# Editing a nanobody against a Bacillus PqqD family protein

A glutamate projects from a helix of the target, a PqqD family protein from Bacillus, and hydrogen-bonds to the backbone of the starting nanobody's CDR1. All structures and binding changes described here are computational predictions, not experimental observations.

Target sequence: MNIKQPNIIRNIKLTESDDEGVLLDIENGTYYGLDEVGLDIWKLIEQKKGFDDILKIISETYNTSHYEVIRDIEIFLKELKNKGLISWS

Starting nanobody: QVQLVESGGGLVQAGGSLRLSCAASGFTDTPYGAYWYRQAPGKEREWVAAIGLSSRFLEYADSVKGRFTISRDNAKNTVYLQMNSLKPEDTAVYYCYVYDGDEYWGQGTQVTVSA

Numbering runs sequentially along each chain and follows no antibody scheme. Every edit is to the binder, and each design is built on and compared with the current lead, initially the starting nanobody.

## The CDR1 and CDR2 footprint

Design 1 pairs p.Tyr32Phe with p.Phe57Ile, and predicted affinity falls. In the lead, CDR1's Tyr32 rests against target Phe51 and that glutamate, Glu74, while CDR2's Phe57 covers target Asp52, Leu55 and His66. The edits remove a hydroxyl and a ring, respectively, but the variant cannot be placed reliably, so the cause is unclear.

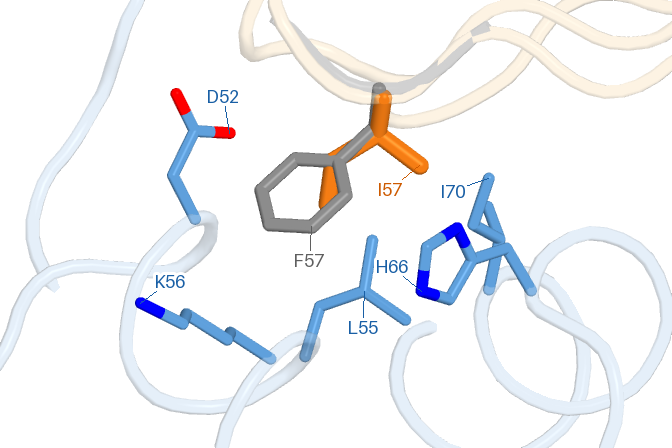
The p.Phe57Ile edit is overlaid on the lead's pose, with the old side chain gray, the new one orange, and target Asp52, Leu55 and His66 blue. Each close-up shows one of several predicted models, with close polar atoms joined by dashes; the discussion ignores those that don't recur across predictions.

Design 2, with p.Pro31Ala, p.Ala50Lys and p.Tyr97Leu, is a poorer predicted binder. Originally Pro31 grazes target Glu74, Ala50 sits against target Tyr67, and Tyr97 hydrogen-bonds to target Arg71. The new pose is uncertain, though lysine may crowd Tyr67 and leucine lacks a hydrogen-bonding side chain.

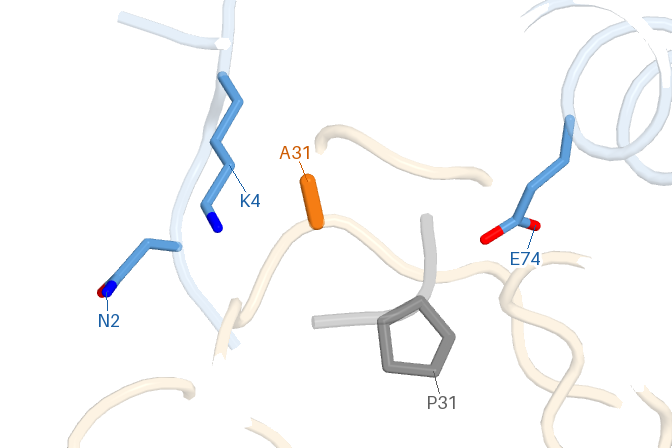
The p.Pro31Ala edit is overlaid near target Asn2, Lys4 and Glu74.

Design 3 combines p.Asp29Leu and p.Tyr35Leu and is predicted to diminish binding. In the lead, Asp29 forms a salt bridge with target Lys81, while Tyr35 lies against target Tyr67 and hydrogen-bonds to the target backbone at Arg71. No dependable pose emerges, but leucine side chains could supply neither polar interaction.

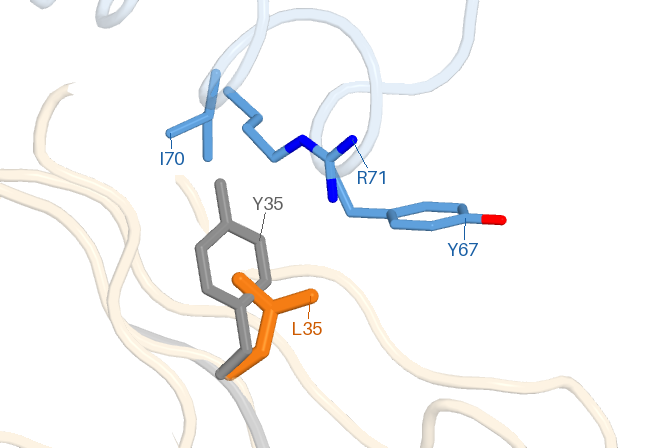
An overlay shows p.Tyr35Leu beside target Tyr67, Ile70 and Arg71.

Design 4 carries p.Asp29Gly, p.Ser54Pro and p.Phe57Leu and is inferior by the score. It gives up Asp29's charge, Phe57's ring and Ser54, which touches target Ile3 and hydrogen-bonds to target Asp52. The new contacts are unresolved, and the starting nanobody remains the current lead.

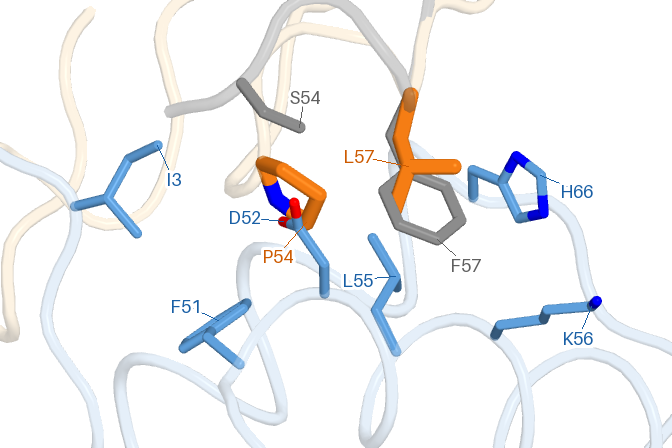
The p.Phe57Leu and p.Ser54Pro edits are overlaid near target Ile3, Asp52, Leu55 and His66.

## Around target Glu74 and Ile75

Design 5 introduces p.Tyr32Leu, p.Tyr99Lys and p.Gly101Asp, and predicted affinity rises sharply. The pose shifts, with Leu32 leaving target Phe51 and lying along target Glu74, Ile75 and Lys78. In CDR3, Lys99 keeps tyrosine's contact with target Ile75, while Asp101 finds no lasting partner where glycine had brushed Lys78.

Binder Leu53 now reaches target Phe51 and Trp88 and makes a backbone hydrogen bond to Glu74. This burial may outweigh the losses, which include the salt bridge from binder Glu103 to target Arg71. No edit can be credited alone, and all three carry forward.

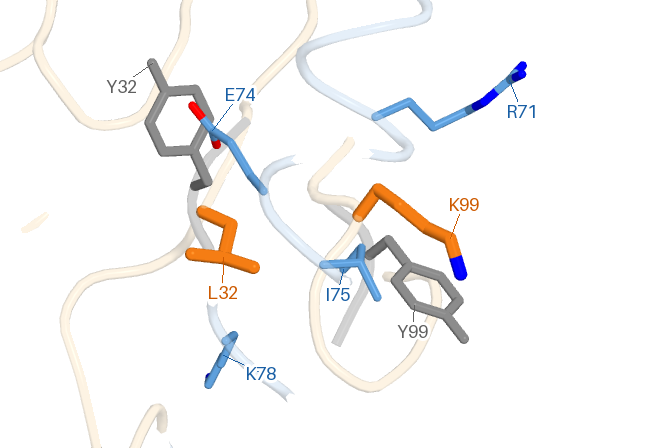
The p.Tyr32Leu and p.Tyr99Lys edits appear by target Glu74, Ile75 and Lys78, with the old binder laid onto the new pose.

Design 6 makes p.Leu32Arg, p.Lys99Asn and p.Asp101Tyr, a set predicted to be severely damaging. Its placement is uncertain. Arginine may bring positive charge too near target Lys78, and asparagine may be too short and polar to cover target Ile75. Asp101 has no stable contact to lose.

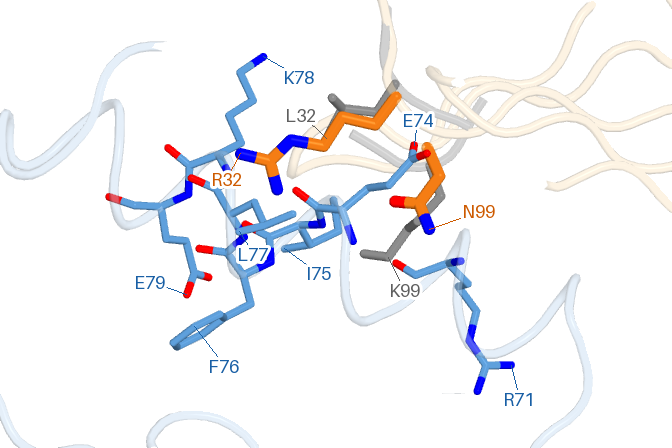
An overlay shows p.Leu32Arg and p.Lys99Asn along target Glu74, Ile75 and Lys78.

With p.Gly52Arg and p.Ser54Ala, design 7 is a much poorer predicted binder. Binder Gly52 skims target Ile70 and Glu74, where arginine may not fit, and alanine lacks the hydroxyl that Ser54 offers target Asp52. Without a trustworthy pose, both explanations are tentative.

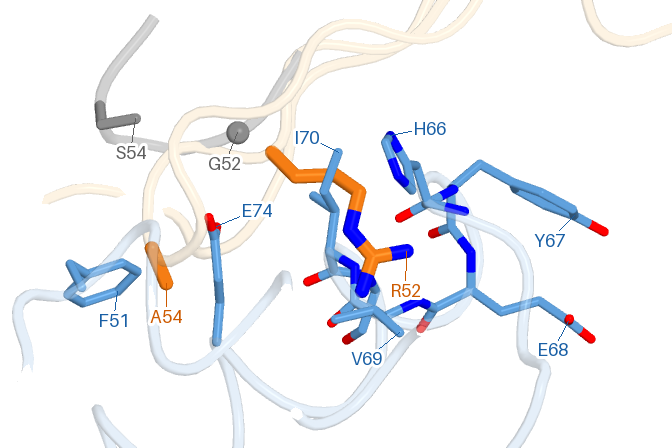
The p.Ser54Ala and p.Gly52Arg edits are overlaid near target Phe51, Ile70 and Glu74.

In design 8, p.Leu32Met, p.Tyr35Ala and p.Phe57Val make predicted affinity fall steeply. The complex is poorly defined. Methionine keeps position 32 hydrophobic, but alanine removes the ring beside target Tyr67, and valine probably covers less of Phe57's patch, now target Leu55, Lys56, His66, Val69 and Ile70.

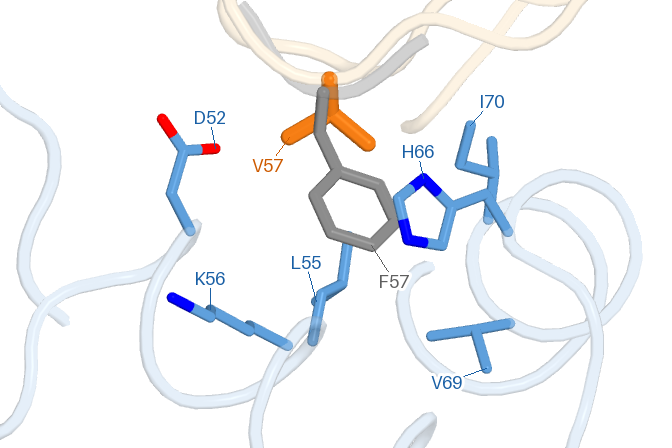
An overlay places p.Phe57Val among target Leu55, Lys56, His66, Val69 and Ile70.

Design 9 joins p.Leu32Val to p.Ser54Ala and is far inferior by the score. Valine may fall short of leucine's contacts with target Glu74, Ile75 and Lys78, and the hydroxyl facing target Asp52 is again absent. No reliable structure separates these effects.

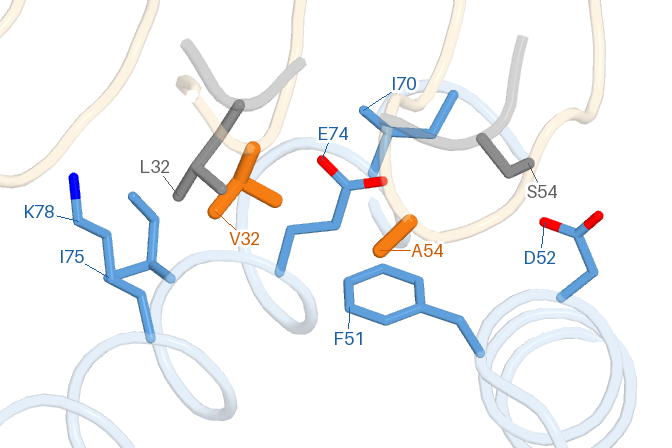
The p.Leu32Val and p.Ser54Ala edits are overlaid by target Asp52, Glu74, Ile75 and Lys78.

Design 10 brings p.Leu32Phe, p.Gly52Thr and p.Lys99Tyr, which together are predicted to boost binding. The pose moves again. Phe32 trades target Ile75 and Lys78 for target Lys4, Phe51, Leu77 and Trp88, a largely hydrophobic group that plausibly suits a ring. It stays against Glu74 and adds a backbone hydrogen bond there. Thr52 settles against target Ile70, and the restored Tyr99 holds Ile75.

Binder Asp29 leaves target Lys81 for Trp88, binder Thr30 gains a backbone hydrogen bond to Lys4, and binder Leu53 releases Phe51 and Glu74. All three edits enter the current lead.

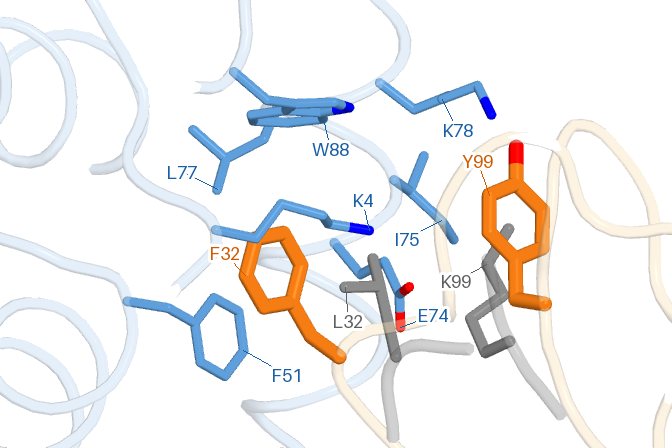
The p.Leu32Phe and p.Lys99Tyr edits appear with target Phe51, Ile75, Leu77 and Trp88, with the old binder laid onto the new pose.

## The target's Leu55 patch and Trp88 edge

Design 11 applies p.Phe57Leu, p.Tyr99Phe and p.Asp101Glu, and predicted affinity falls sharply. Leu57 exchanges target His66 for Lys56, while Phe99 keeps target Ile75 and adds Arg71. In the lead, Asp101 now forms a salt bridge with target Lys78 and a hydrogen bond with target Asn82, whereas the longer Glu101 only brushes Lys78. Binder Gly33 also loses its backbone hydrogen bond to target Glu74. These losses may add up, although each edit is conservative.

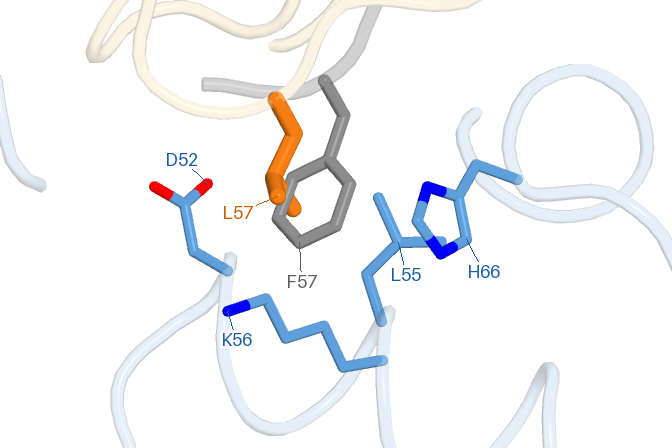
The p.Phe57Leu edit is shown with target Asp52, Leu55, Lys56 and His66.

Design 12, comprising p.Asp29Trp, p.Phe32Lys and p.Glu59Tyr, is predicted to diminish binding greatly. In the lead, Asp29 hydrogen-bonds to target Trp88, and Glu59 to the target backbone at His66 and Tyr67. The new arrangement is uncertain, but bulky rings replace both carboxylates, and lysine would put a charge into Phe32's largely hydrophobic surroundings.

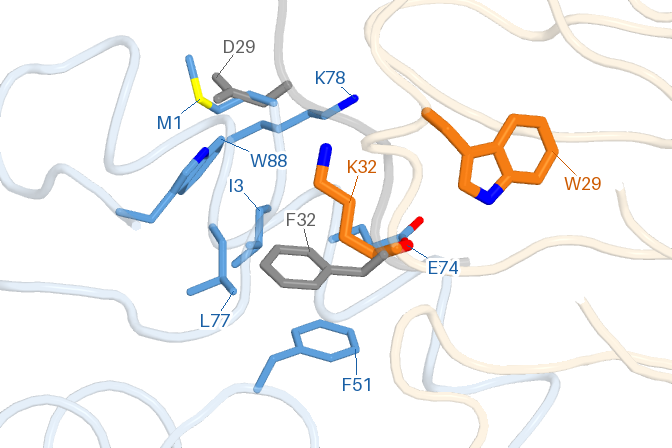
The p.Phe32Lys and p.Asp29Trp edits are shown near target Phe51, Glu74, Leu77 and Trp88.

Design 13 has p.Thr30Asn, p.Tyr35Arg and p.Ser54Thr and is markedly inferior by the score. Thr30's backbone bond to target Lys4 and Ser54's bond to target Asp52 could in principle survive. Losing Tyr35's ring against target Tyr67 is therefore a plausible cause, though no firm pose confirms it.

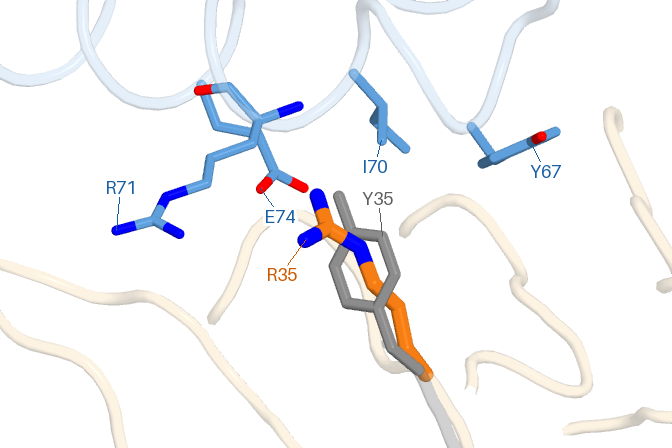
The p.Tyr35Arg edit appears beside target Tyr67, Ile70, Arg71 and Glu74.

In design 14, p.Asp29Gln and p.Thr30Tyr are predicted to be highly damaging. Gln29 lies against target Lys78 instead of Lys4 and Trp88, while Tyr30 loses the backbone bond to Lys4 and finds no steady replacement. A new contact between binder Tyr99 and target Glu74 apparently cannot compensate for loosening this edge.

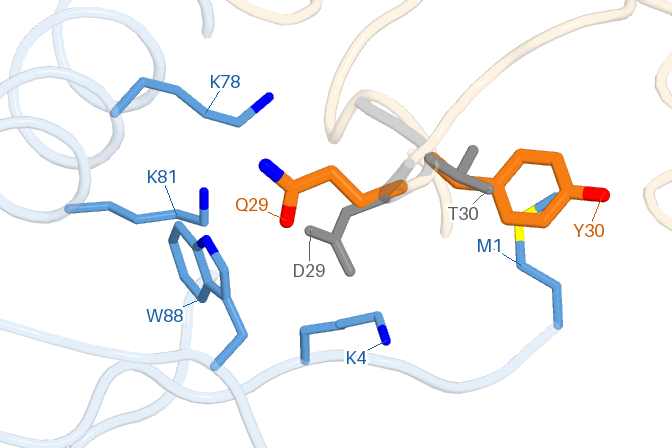
The p.Asp29Gln and p.Thr30Tyr edits appear with target Lys4, Lys78 and Trp88.

Design 15 pairs p.Phe57Ile with p.Asp101Asn and is a better predicted binder. Ile57 retains target Asp52, Leu55 and His66 and adds Lys56. Neutral Asn101 gives up the salt bridge to target Lys78 but keeps the hydrogen bond to target Asn82. Meanwhile, binder Asp29 gains a salt bridge with target Lys4 and engages Lys78 through packing and a backbone hydrogen bond, which may offset that loss. Both edits join the current lead.

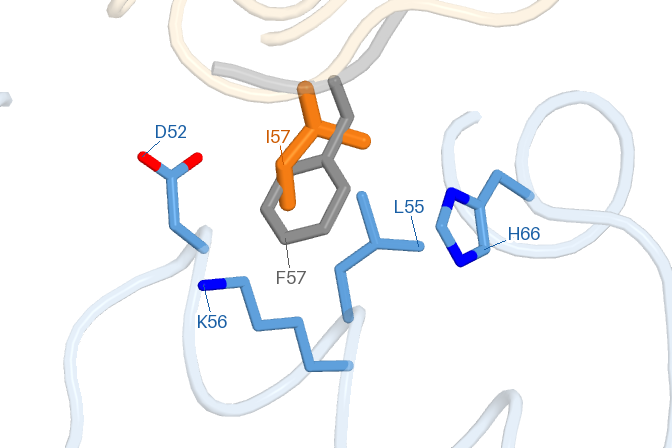
The p.Phe57Ile edit is shown among target Asp52, Leu55, Lys56 and His66.

With p.Pro31Arg and p.Ile57Met in design 16, predicted affinity falls steeply. Pro31 only skims target Glu74 and Lys78, but its rigidity may help shape CDR1. Flexible methionine may also fit the target's Leu55 patch less well than isoleucine. The pose is too doubtful to decide.

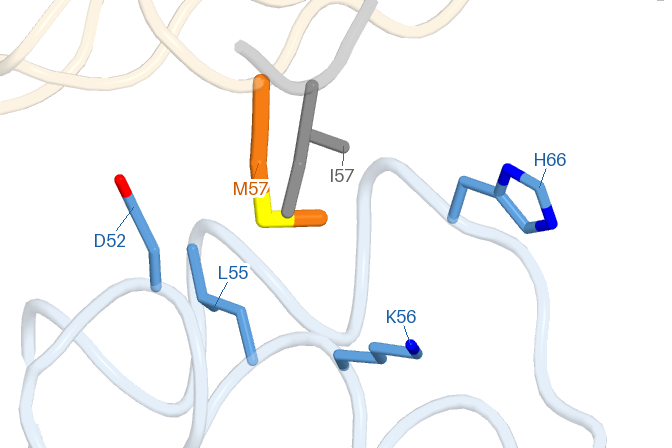
The p.Ile57Met edit appears by target Asp52, Leu55, Lys56 and His66.

Design 17 combines p.Phe32Val, p.Tyr35Arg and p.Glu59Asp and is a far poorer predicted binder. Its contacts cannot be assigned. Valine probably underfills the space by target Phe51 and Trp88, arginine removes the ring beside target Tyr67, and aspartate may not reach the target backbone as Glu59 does.

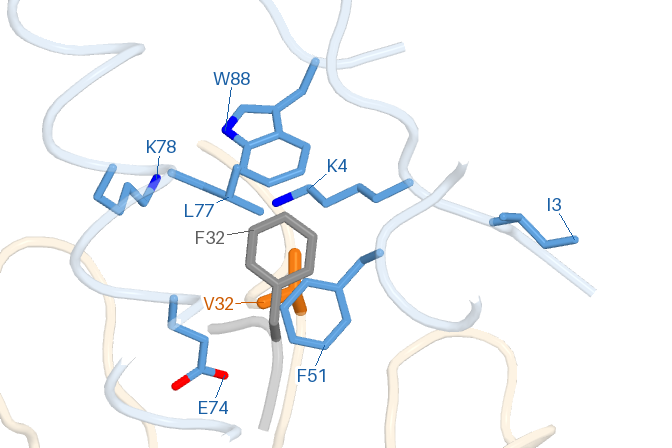
The p.Phe32Val edit is shown with target Lys4, Phe51, Glu74, Leu77 and Trp88.

## The whole interface

Design 15 is the best overall, a far better predicted binder than the start, with a confidently modelled interface. Its net edits are p.Tyr32Phe, p.Gly52Thr, p.Phe57Ile and p.Gly101Asn.

Final nanobody: QVQLVESGGGLVQAGGSLRLSCAASGFTDTPFGAYWYRQAPGKEREWVAAITLSSRILEYADSVKGRFTISRDNAKNTVYLQMNSLKPEDTAVYYCYVYDNDEYWGQGTQVTVSA

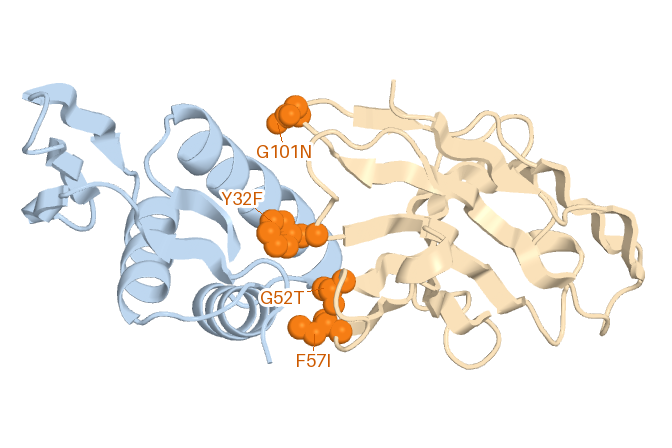
The final complex shows the target in pale blue and the binder in pale orange, with side chains that differ from the start as orange spheres.

The predictions favor a binder with phenylalanine at 32 against target Phe51, Leu77 and Trp88, and a CDR1 backbone that hydrogen-bonds to target Glu74. Binder Tyr35, Trp47 and small Ala50 meet target Tyr67. Compact Thr52 covers target Ile70, branched Ile57 spans target Leu55 and His66, and Tyr99 rests on target Ile75.

Around these contacts, the favored binder side chains are mostly polar: Asp29 for target Lys4 and Trp88, Ser54 and Arg56 for target Asp52, Glu59 for the target backbone at His66 and Tyr67, and Asn101 for target Asn82.

The predictions disfavor designs with positive charge at binder positions 32, 35, 50 or 52, valine at 32, or replacements for Asp29, Tyr35, Ser54 or Glu59, although none of these edits is tested alone. Context also matters: Phe32 with Ile57 lowers predicted affinity in the starting nanobody, yet the same pair belongs to the best design when Thr52 and Asn101 accompany it.